The binder covers a largely helical surface on a HIT domain-containing protein from Burkholderiales. Two stretches that lie far apart in the target's sequence meet here, presenting several alanines and leucines alongside polar and charged side chains. The binder is a helical miniprotein of 65 residues.

Target sequence: MADMACPLCAEDGGALIWRGERLRVIRAQEAGFPALYRVVWNAHVAEFSDLSAAERAHCMESVTVVEQVLREHLAPTKVNIAALGNMVPHLHWHVIARFGWDSHFPSPVWAPAQRPSPAAQEDAVRALLPGLEAALRLRLAELPLP

Starting binder sequence: GLSAREMEDILYKRFKDAGFDDQAEALRNYFKEKRENKEKALSEERSKEVLEVFRQILLNKLAQQ

Predicted structure:
């Protein structure tokens, strides 16, 4: 059920990369993190266990594809996967390419910054995003529907 | 040494030879866009900084094979 007060019901939530029948993938515009993606469930569902088993599997397979493509294209130090929802209680998973040089490493992205964001490193990551996102669209479209 | 353009050409070939076509094309398209948009042209020094990051990405990908 849509909740028009919910920003993930009212809007895509970022730059739309791919929209499937049940979920979508967006890129967040977060300073310091050029490759921060979110897998967003389309319907307004607050808790993961409110999804069916098939829907939960589809969600996790979609998150897995995003992680795999980030690894293949960016060779990050680590990929972070997190679902919180305290601020926006609408199912979404952050899938974040993390680098030893990023402004927060090794801390989570919501912790205080530990260093300035390095412009050359961010530029190189941004340059890789169009090819990465084309691969995401192809791979996500290949996933079976729940 | 090498100019930024020479470094770009070498890295493009290295990405292609390794089978990393998507990264090779990303490298090429990034610098083409910067050369074609005079308001966003990079200095030689900044270009080399970005190229060094691409070189590290290449090395990291090779290490994962």
């Amino acid at each position: 059920m849509a909740d028009m007060a919910c920003p993930l019901c009212a809007e895509d939530g970022g730059a739309l990369i791919w929209r499937g029948e049940r979920l979508r993938v967006i890129r967040a515009q977060e300073a310091g993190f050029p490759a921060l993606y979110r897998v967003v469930w389309n319907a307004h569902v607050a808790e993961f266990s409110d999804l069916s088993a098939a829907e939960r599997a589809h969600c996790m397979e979609s998150v897995t594809v995003v992680e795999q493509v980030l690894r293949e294209h960016l060779a990050p130090t680590k990929v972070n996967i997190a679902a919180l929802g305290n601020m926006v209680p609408h199912l979404h998973w952050h899938v974040i390419a993390r680098f030893g040089w990023d402004s927060h490493f090794p801390s989570p992205v919501w912790a205080p910054a530990q260093r300035p964001s390095p412009a050359a490193q961010e530029d190189a990551v941004r340059a890789l995003l169009p090819g990465l996102e084309a691969a995401l669209r192809l791979r996500l479209a290949e996933l079976p529907l729940p | 040494g090498l100019s930024a353009r020479e470094m770009e050409d070498i890295l493009y070939k290295r990405f292609k030879d390794a089978g990393f076509d998507d990264q090779a094309e990303a490298l090429r398209n990034y610098f083409k866009e910067k050369r074609e948009n005079k308001e966003k042209a990079l200095s030689e020094e900044r270009s080399k900084e970005v190229l060094e990051v691409f070189r590290q990405i290449l090395l990291n990908k090779l290490a994962q094979q």

One side of the target site is a helix end and the adjoining loop, from Arg71 to Ala75. The other is a helical face running from Ala119 to Leu132. The binder meets both with its second and third helices. Each design below is made from, and compared with, the best sequence so far, called the parent sequence. All structures and binding effects are computational estimates that only experiments could confirm.

## Design 1: Q23L

Gln23, in the binder's second helix, hydrogen-bonds to the backbone of target Glu72 and His73 and rests against Leu128. Replacing it with leucine is predicted to diminish binding greatly. No reliable bound arrangement emerges, probably because a hydrocarbon side chain cannot supply the amide's hydrogen bonds.

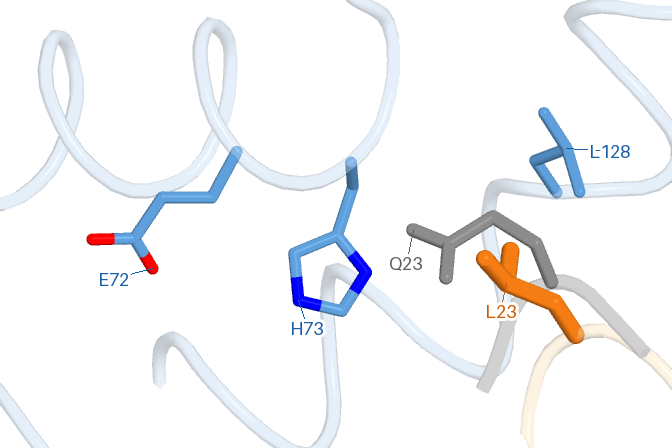
Q23L near target Glu72, His73 and Leu128, with the old side chain in gray, the new one in orange and target residues in blue. In every panel, a dashed line is a polar contact in that particular model; only those that persist from model to model count as bonds in the text.

## Design 2: D22S

Serine replaces the neighboring binder residue, Asp22, which lies against target His73. Predicted affinity increases sharply, and D22S enters the parent sequence. Ser22 forms a hydrogen bond to His73, although the benefit may come simply from having a smaller, uncharged residue here.

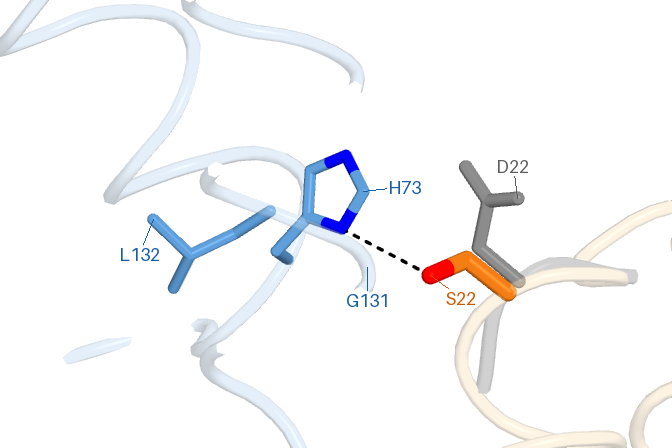
D22S with target His73, Gly131 and Leu132.

## Design 3: V50F

Val50, in the binder's third helix, contacts target Ala120. With phenylalanine in its place, predicted affinity decreases, so valine stays. The ring reaches target Asp123, Ala124 and Ala127, but its bulk may keep the helices from settling closely together.

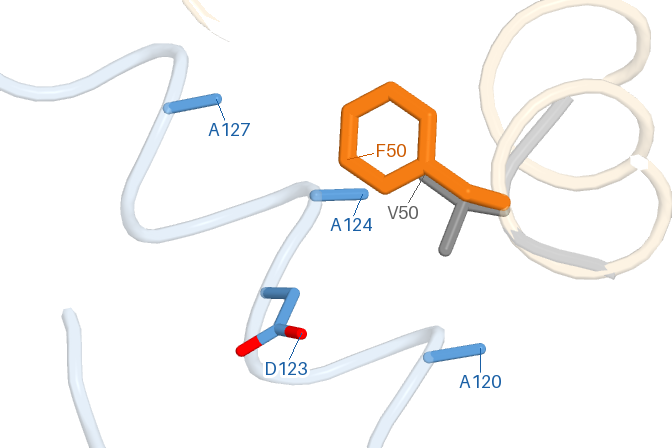
V50F with target Ala120, Asp123, Ala124 and Ala127.

## Design 4: Q23N+Y30F

This design shortens binder Gln23, which bonds to the target backbone at Glu72 and His73. It also removes the hydroxyl from binder Tyr30, which hydrogen-bonds to target Asp123 and touches Ala127. The pair is predicted to diminish binding severely, and the binder cannot be placed with confidence. Asparagine may fall short of the backbone, and phenylalanine cannot make the hydroxyl's bond, but their effects cannot be separated.

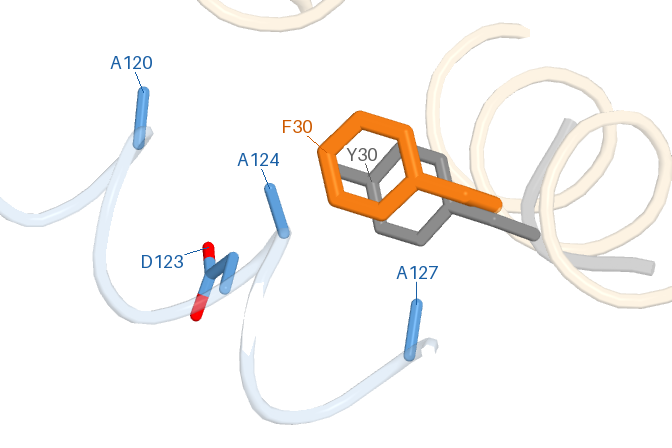
The Y30F replacement with target Ala120, Asp123, Ala124 and Ala127.

## Design 5: F54Y

Phe54, in the binder's third helix, sits against target Ala124 and Leu128, and tyrosine adds a hydroxyl to its ring. A large decrease in predicted affinity follows. Tyr54 keeps those contacts and bonds to the Ala124 backbone, while binder Tyr30 gains contacts with Ala120 and Ala124 and binder Lys34 forms a salt bridge with Asp123. Across the site, however, binder Ser22 and Gln23 lose their hydrogen bonds to the target. Accommodating the hydroxyl seems to shift the binder at the expense of more valuable interactions.

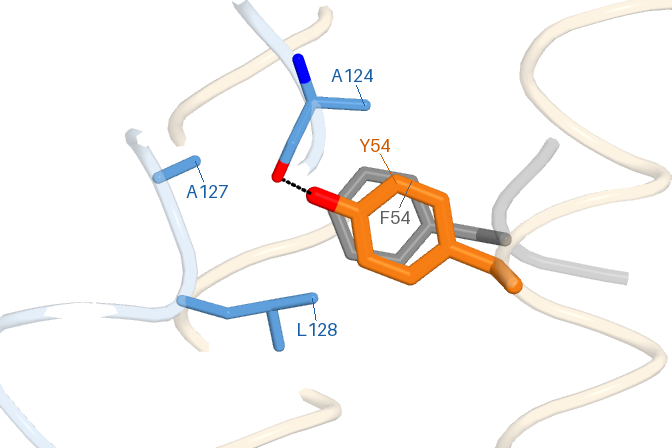
F54Y with target Ala124, Ala127 and Leu128.

## Design 6: Q23R

Arginine takes the place of binder Gln23, the partner of the target backbone at Glu72 and His73. Predicted affinity falls steeply, and the model finds no dependable complex. Arginine can donate hydrogen bonds, but its length and charge probably suit this helix end less well than glutamine's neutral amide.

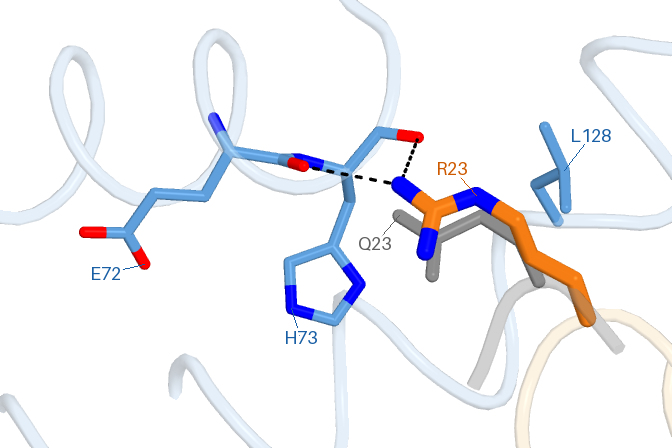
Q23R with target Glu72, His73 and Leu128.

## Design 7: S22R+E49K

Positive side chains replace binder Ser22, which bonds to target His73, and Glu49, which grazes target Ala120 from the third helix. Together they are predicted to diminish binding greatly, leaving the binder's position uncertain. Crowding near His73, the charge reversal at position 49, or both could be responsible.

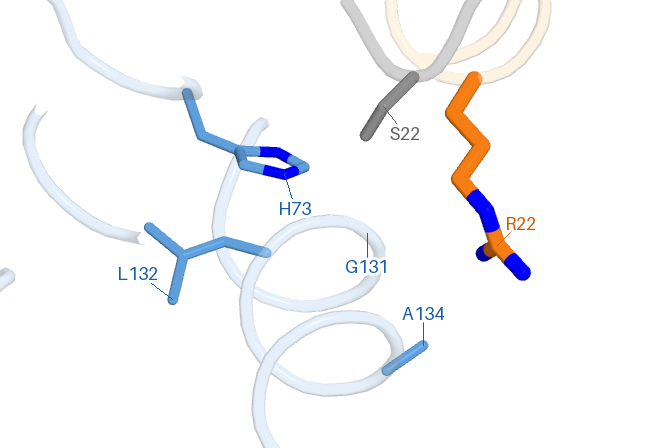
The S22R replacement with target His73, Gly131, Leu132 and Ala134.

## Design 8: E49F

Binder Glu49, in only glancing contact with target Ala120, becomes phenylalanine. Predicted affinity decreases markedly. The ring lies against target Ala120 and Gln121, while binder Val53 loses its contact with Ala120. The ring may displace existing packing, or the glutamate's charge may matter in a way that direct contacts do not show.

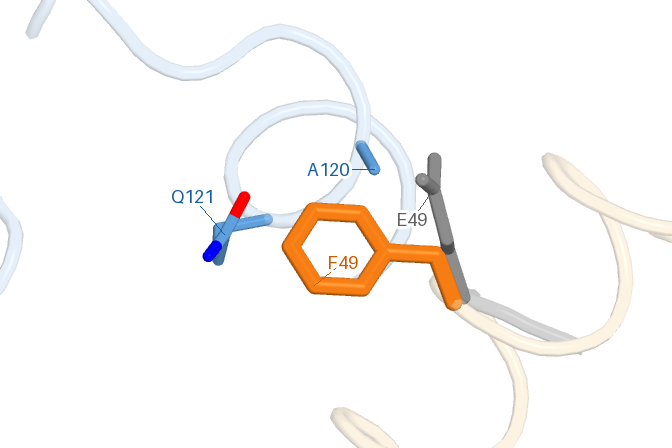
E49F with target Ala120 and Gln121.

## Design 9: A26G

Ala26, in the binder's second helix, rests its methyl group on target Leu128, and glycine removes that group. The replacement is predicted to boost binding and joins D22S in the parent sequence. Gly26 only brushes Ala127 and Leu128, but binder Ile57 now meets Leu128, and binder Lys61 lies against target Glu72 and Ala75. Glycine usually destabilizes a helix, yet here the freed space may allow a closer fit that outweighs the cost.

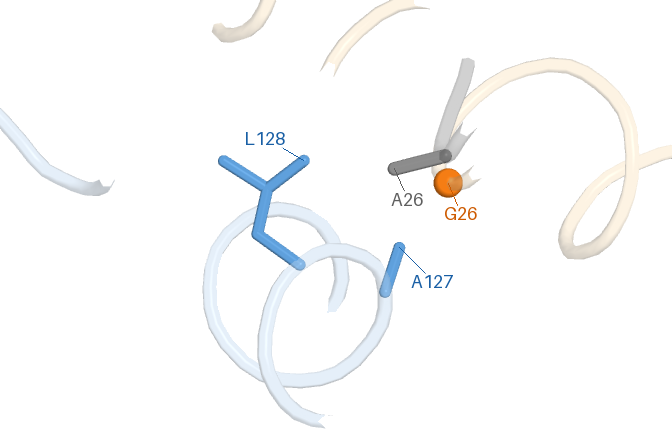
A26G with target Ala127 and Leu128.

## Design 10: E49W

Tryptophan replaces binder Glu49, which still scarcely reaches target Ala120. The result is a large drop in predicted affinity. Trp49 makes the same marginal contact, so the contacts do not explain the loss. Removal of the negative charge is one possible cause.

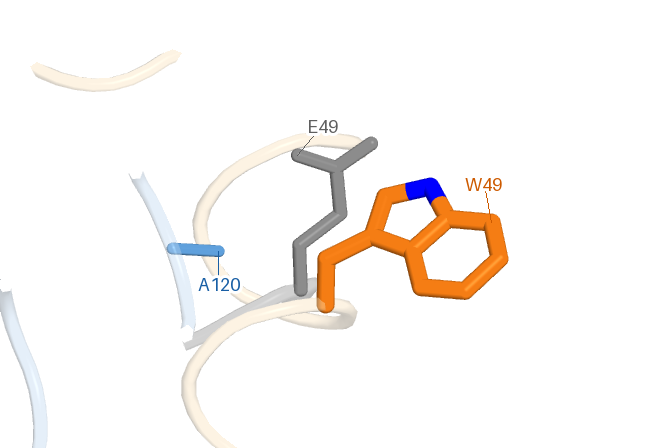
E49W with target Ala120.

## Design 11: V50L

Binder Val50, now touching target Ala120 and Ala124, is lengthened to leucine. This is predicted to diminish binding strongly. Leu50 adds a contact with target Asp123, and binder Leu27 reaches Ala127 and Leu128. Meanwhile, binder Ser22 and Gln23 lose their hydrogen bonds to target His73, and Gln23 leaves Leu128 to rest against the histidine. As with phenylalanine, extra bulk here appears to disturb how the binder sits.

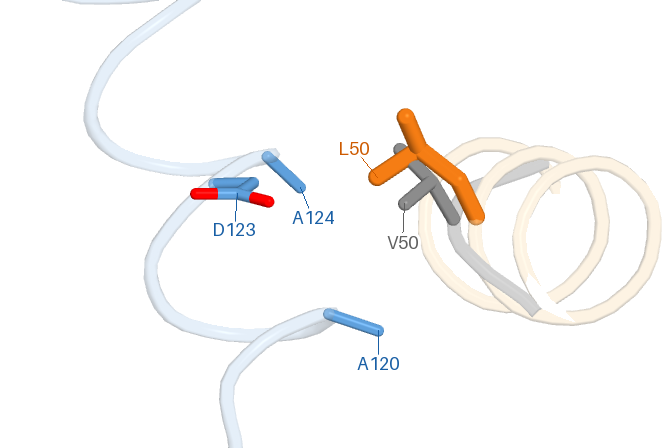
V50L with target Ala120, Asp123 and Ala124.

## Design 12: L27M+L59E

Methionine replaces Leu27 in the binder's second helix, and glutamate replaces Leu59 in the third. Neither leucine contacts the target consistently. Predicted affinity increases, and both replacements are carried forward. Met27 lightly touches target Leu128 and Glu59 makes no lasting contact, so the interface offers little explanation and neither can be credited alone.

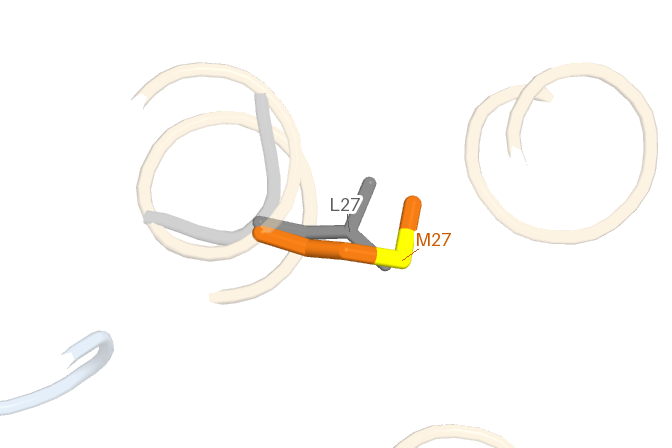
The L27M replacement, with no target residue close enough to be drawn.

## Design 13: S22A

Alanine removes the hydroxyl from binder Ser22, which hydrogen-bonds to target His73. Predicted affinity is essentially unchanged, and the parent sequence keeps serine. Ala22 makes only faint contact with His73, suggesting that the hydrogen bond is dispensable and that D22S helps mainly by removing aspartate.

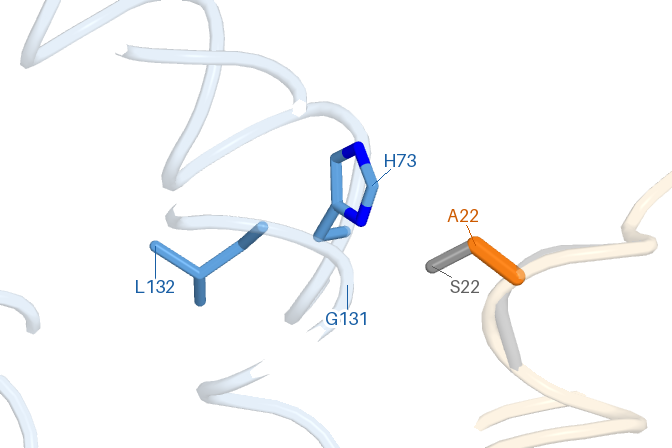
S22A with target His73, Gly131 and Leu132.

## Design 14: R46A

Binder Arg46, in the third helix, forms a salt bridge with target Asp123 in the starting complex but only skims Ala119 in the parent sequence. Trimming it to alanine leaves predicted binding about the same, and arginine is retained. Ala46 has no persistent target contact, so this position apparently contributes little by now.

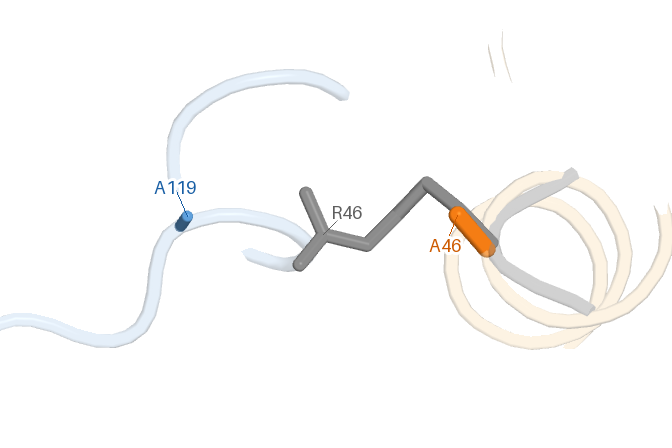
R46A with target Ala119.

## Design 15: V53D

Aspartate replaces Val53, which meets target Ala120, Gln121 and Ala124 from the binder's third helix. Predicted affinity decreases sharply. Asp53 bonds to the Gln121 backbone but no longer touches Ala124. Binder Ser22 also loses its bond to His73, and binder Lys61 its packing against Glu72. The new hydrogen bond probably cannot repay the cost of partly burying a charge among alanines.

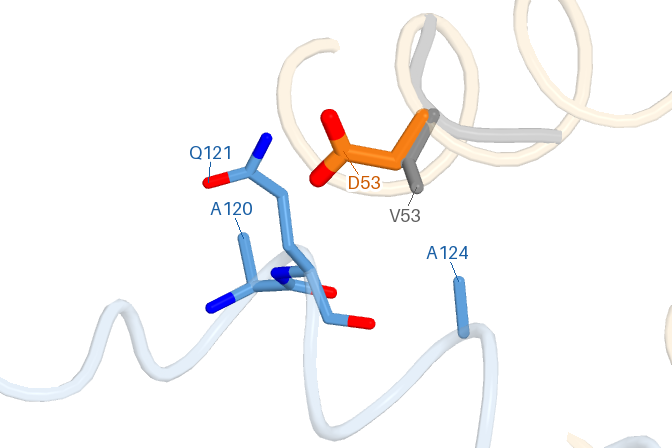
V53D with target Ala120, Gln121 and Ala124.

## Design 16: Q64E

Gln64, near the binder's C-terminus, lightly touches target Arg71 and Ala75. With glutamate there, predicted affinity holds steady, and the replacement is not kept. Glu64 merely grazes Ala75 and forms no salt bridge with Arg71. This peripheral position is probably exposed enough to tolerate a charge.

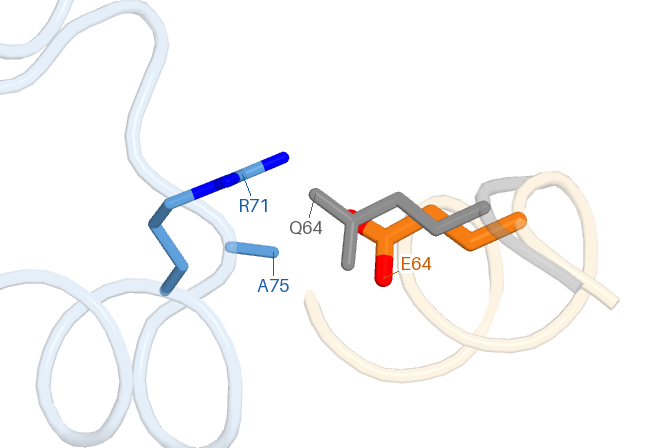
Q64E with target Arg71 and Ala75.

## Design 17: S22A+Q64Y

Binder Ser22, the partner of target His73, again becomes alanine, while tyrosine replaces binder Gln64 at the fringe of target Arg71 and Ala75. The combination is predicted to diminish binding. Ala22 hardly reaches His73, and Tyr64 finds no stable contact. Because S22A alone is neutral, tyrosine is the likelier cause, though a joint effect remains possible.

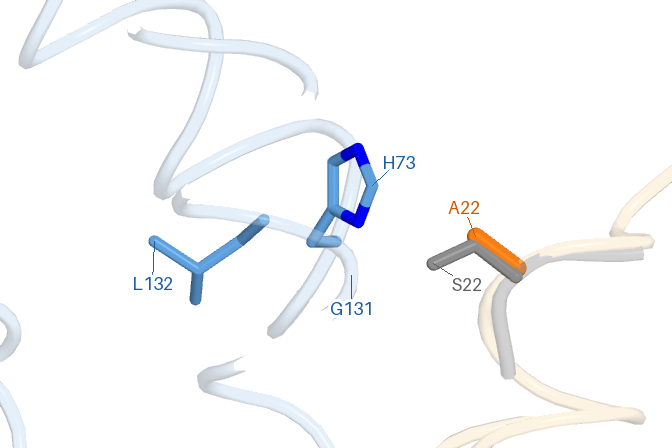
The S22A replacement with target His73, Gly131 and Leu132.

## Design 18: V53A

Binder Val53, in contact with target Ala120, Gln121 and Ala124, is shortened to alanine. Predicted affinity increases, and the replacement is kept. Of those contacts, Ala53 retains only Gln121, while binder Ile57 now reaches Ala124. A smaller residue that remains nonpolar may let the third helix settle closer to the target.

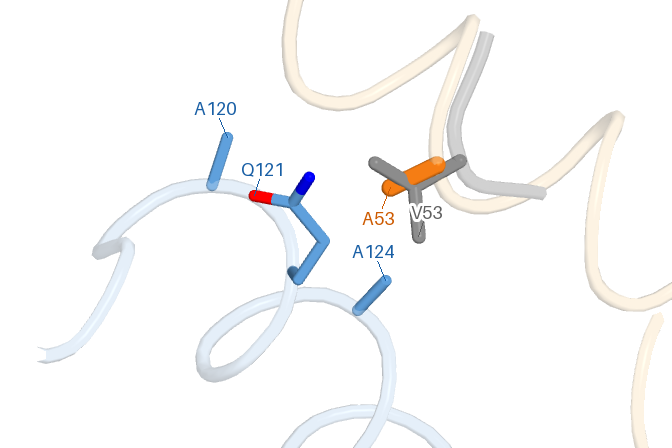
V53A with target Ala120, Gln121 and Ala124.

## The final design and the target's preferences

The best design overall is D22S+A26G+L27M+V53A+L59E. Its interface is modelled with confidence, and its predicted affinity is far higher than that of the starting binder.

Final binder sequence: GLSAREMEDILYKRFKDAGFDSQAEGMRNYFKEKRENKEKALSEERSKEVLEAFRQILENKLAQQ

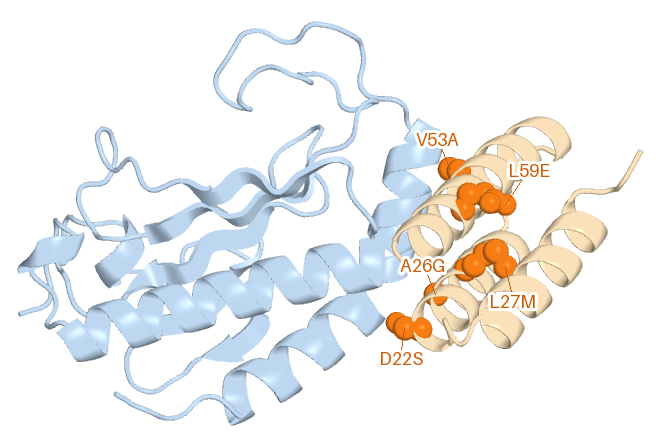
The whole final complex, with the target in pale blue, the binder in pale orange and side chains that differ from the start as orange spheres.

The predictions favor a binder that hydrogen-bonds to the target backbone from Arg71 to His73 while fitting closely against the helical face around Ala124 and Leu128. Binder Gln23, Lys61 and Gln64 supply the backbone bonds, and glutamine is strongly preferred to leucine or arginine at position 23. On the helical face, binder Phe54 and Ile57 provide hydrophobic cover for Ala124 and Leu128, Val50 meets Ala120, and Tyr30 bonds to Asp123.

Around these contacts, the predictions favor small binder side chains: serine or alanine at 22, glycine at 26, valine at 50 and alanine at 53. They also favor keeping Glu49 despite its slight contact, and they support Met27 and Glu59 as a pair. Position 46 tolerates alanine, and position 64 glutamate. The replacements to avoid are larger residues at 50, aromatic rings at 49 and probably 64, a hydroxyl on the ring at 54, and a negative charge at 53. Several of these add local contacts yet diminish predicted binding, so a new contact has to be weighed against what it disturbs elsewhere in the interface.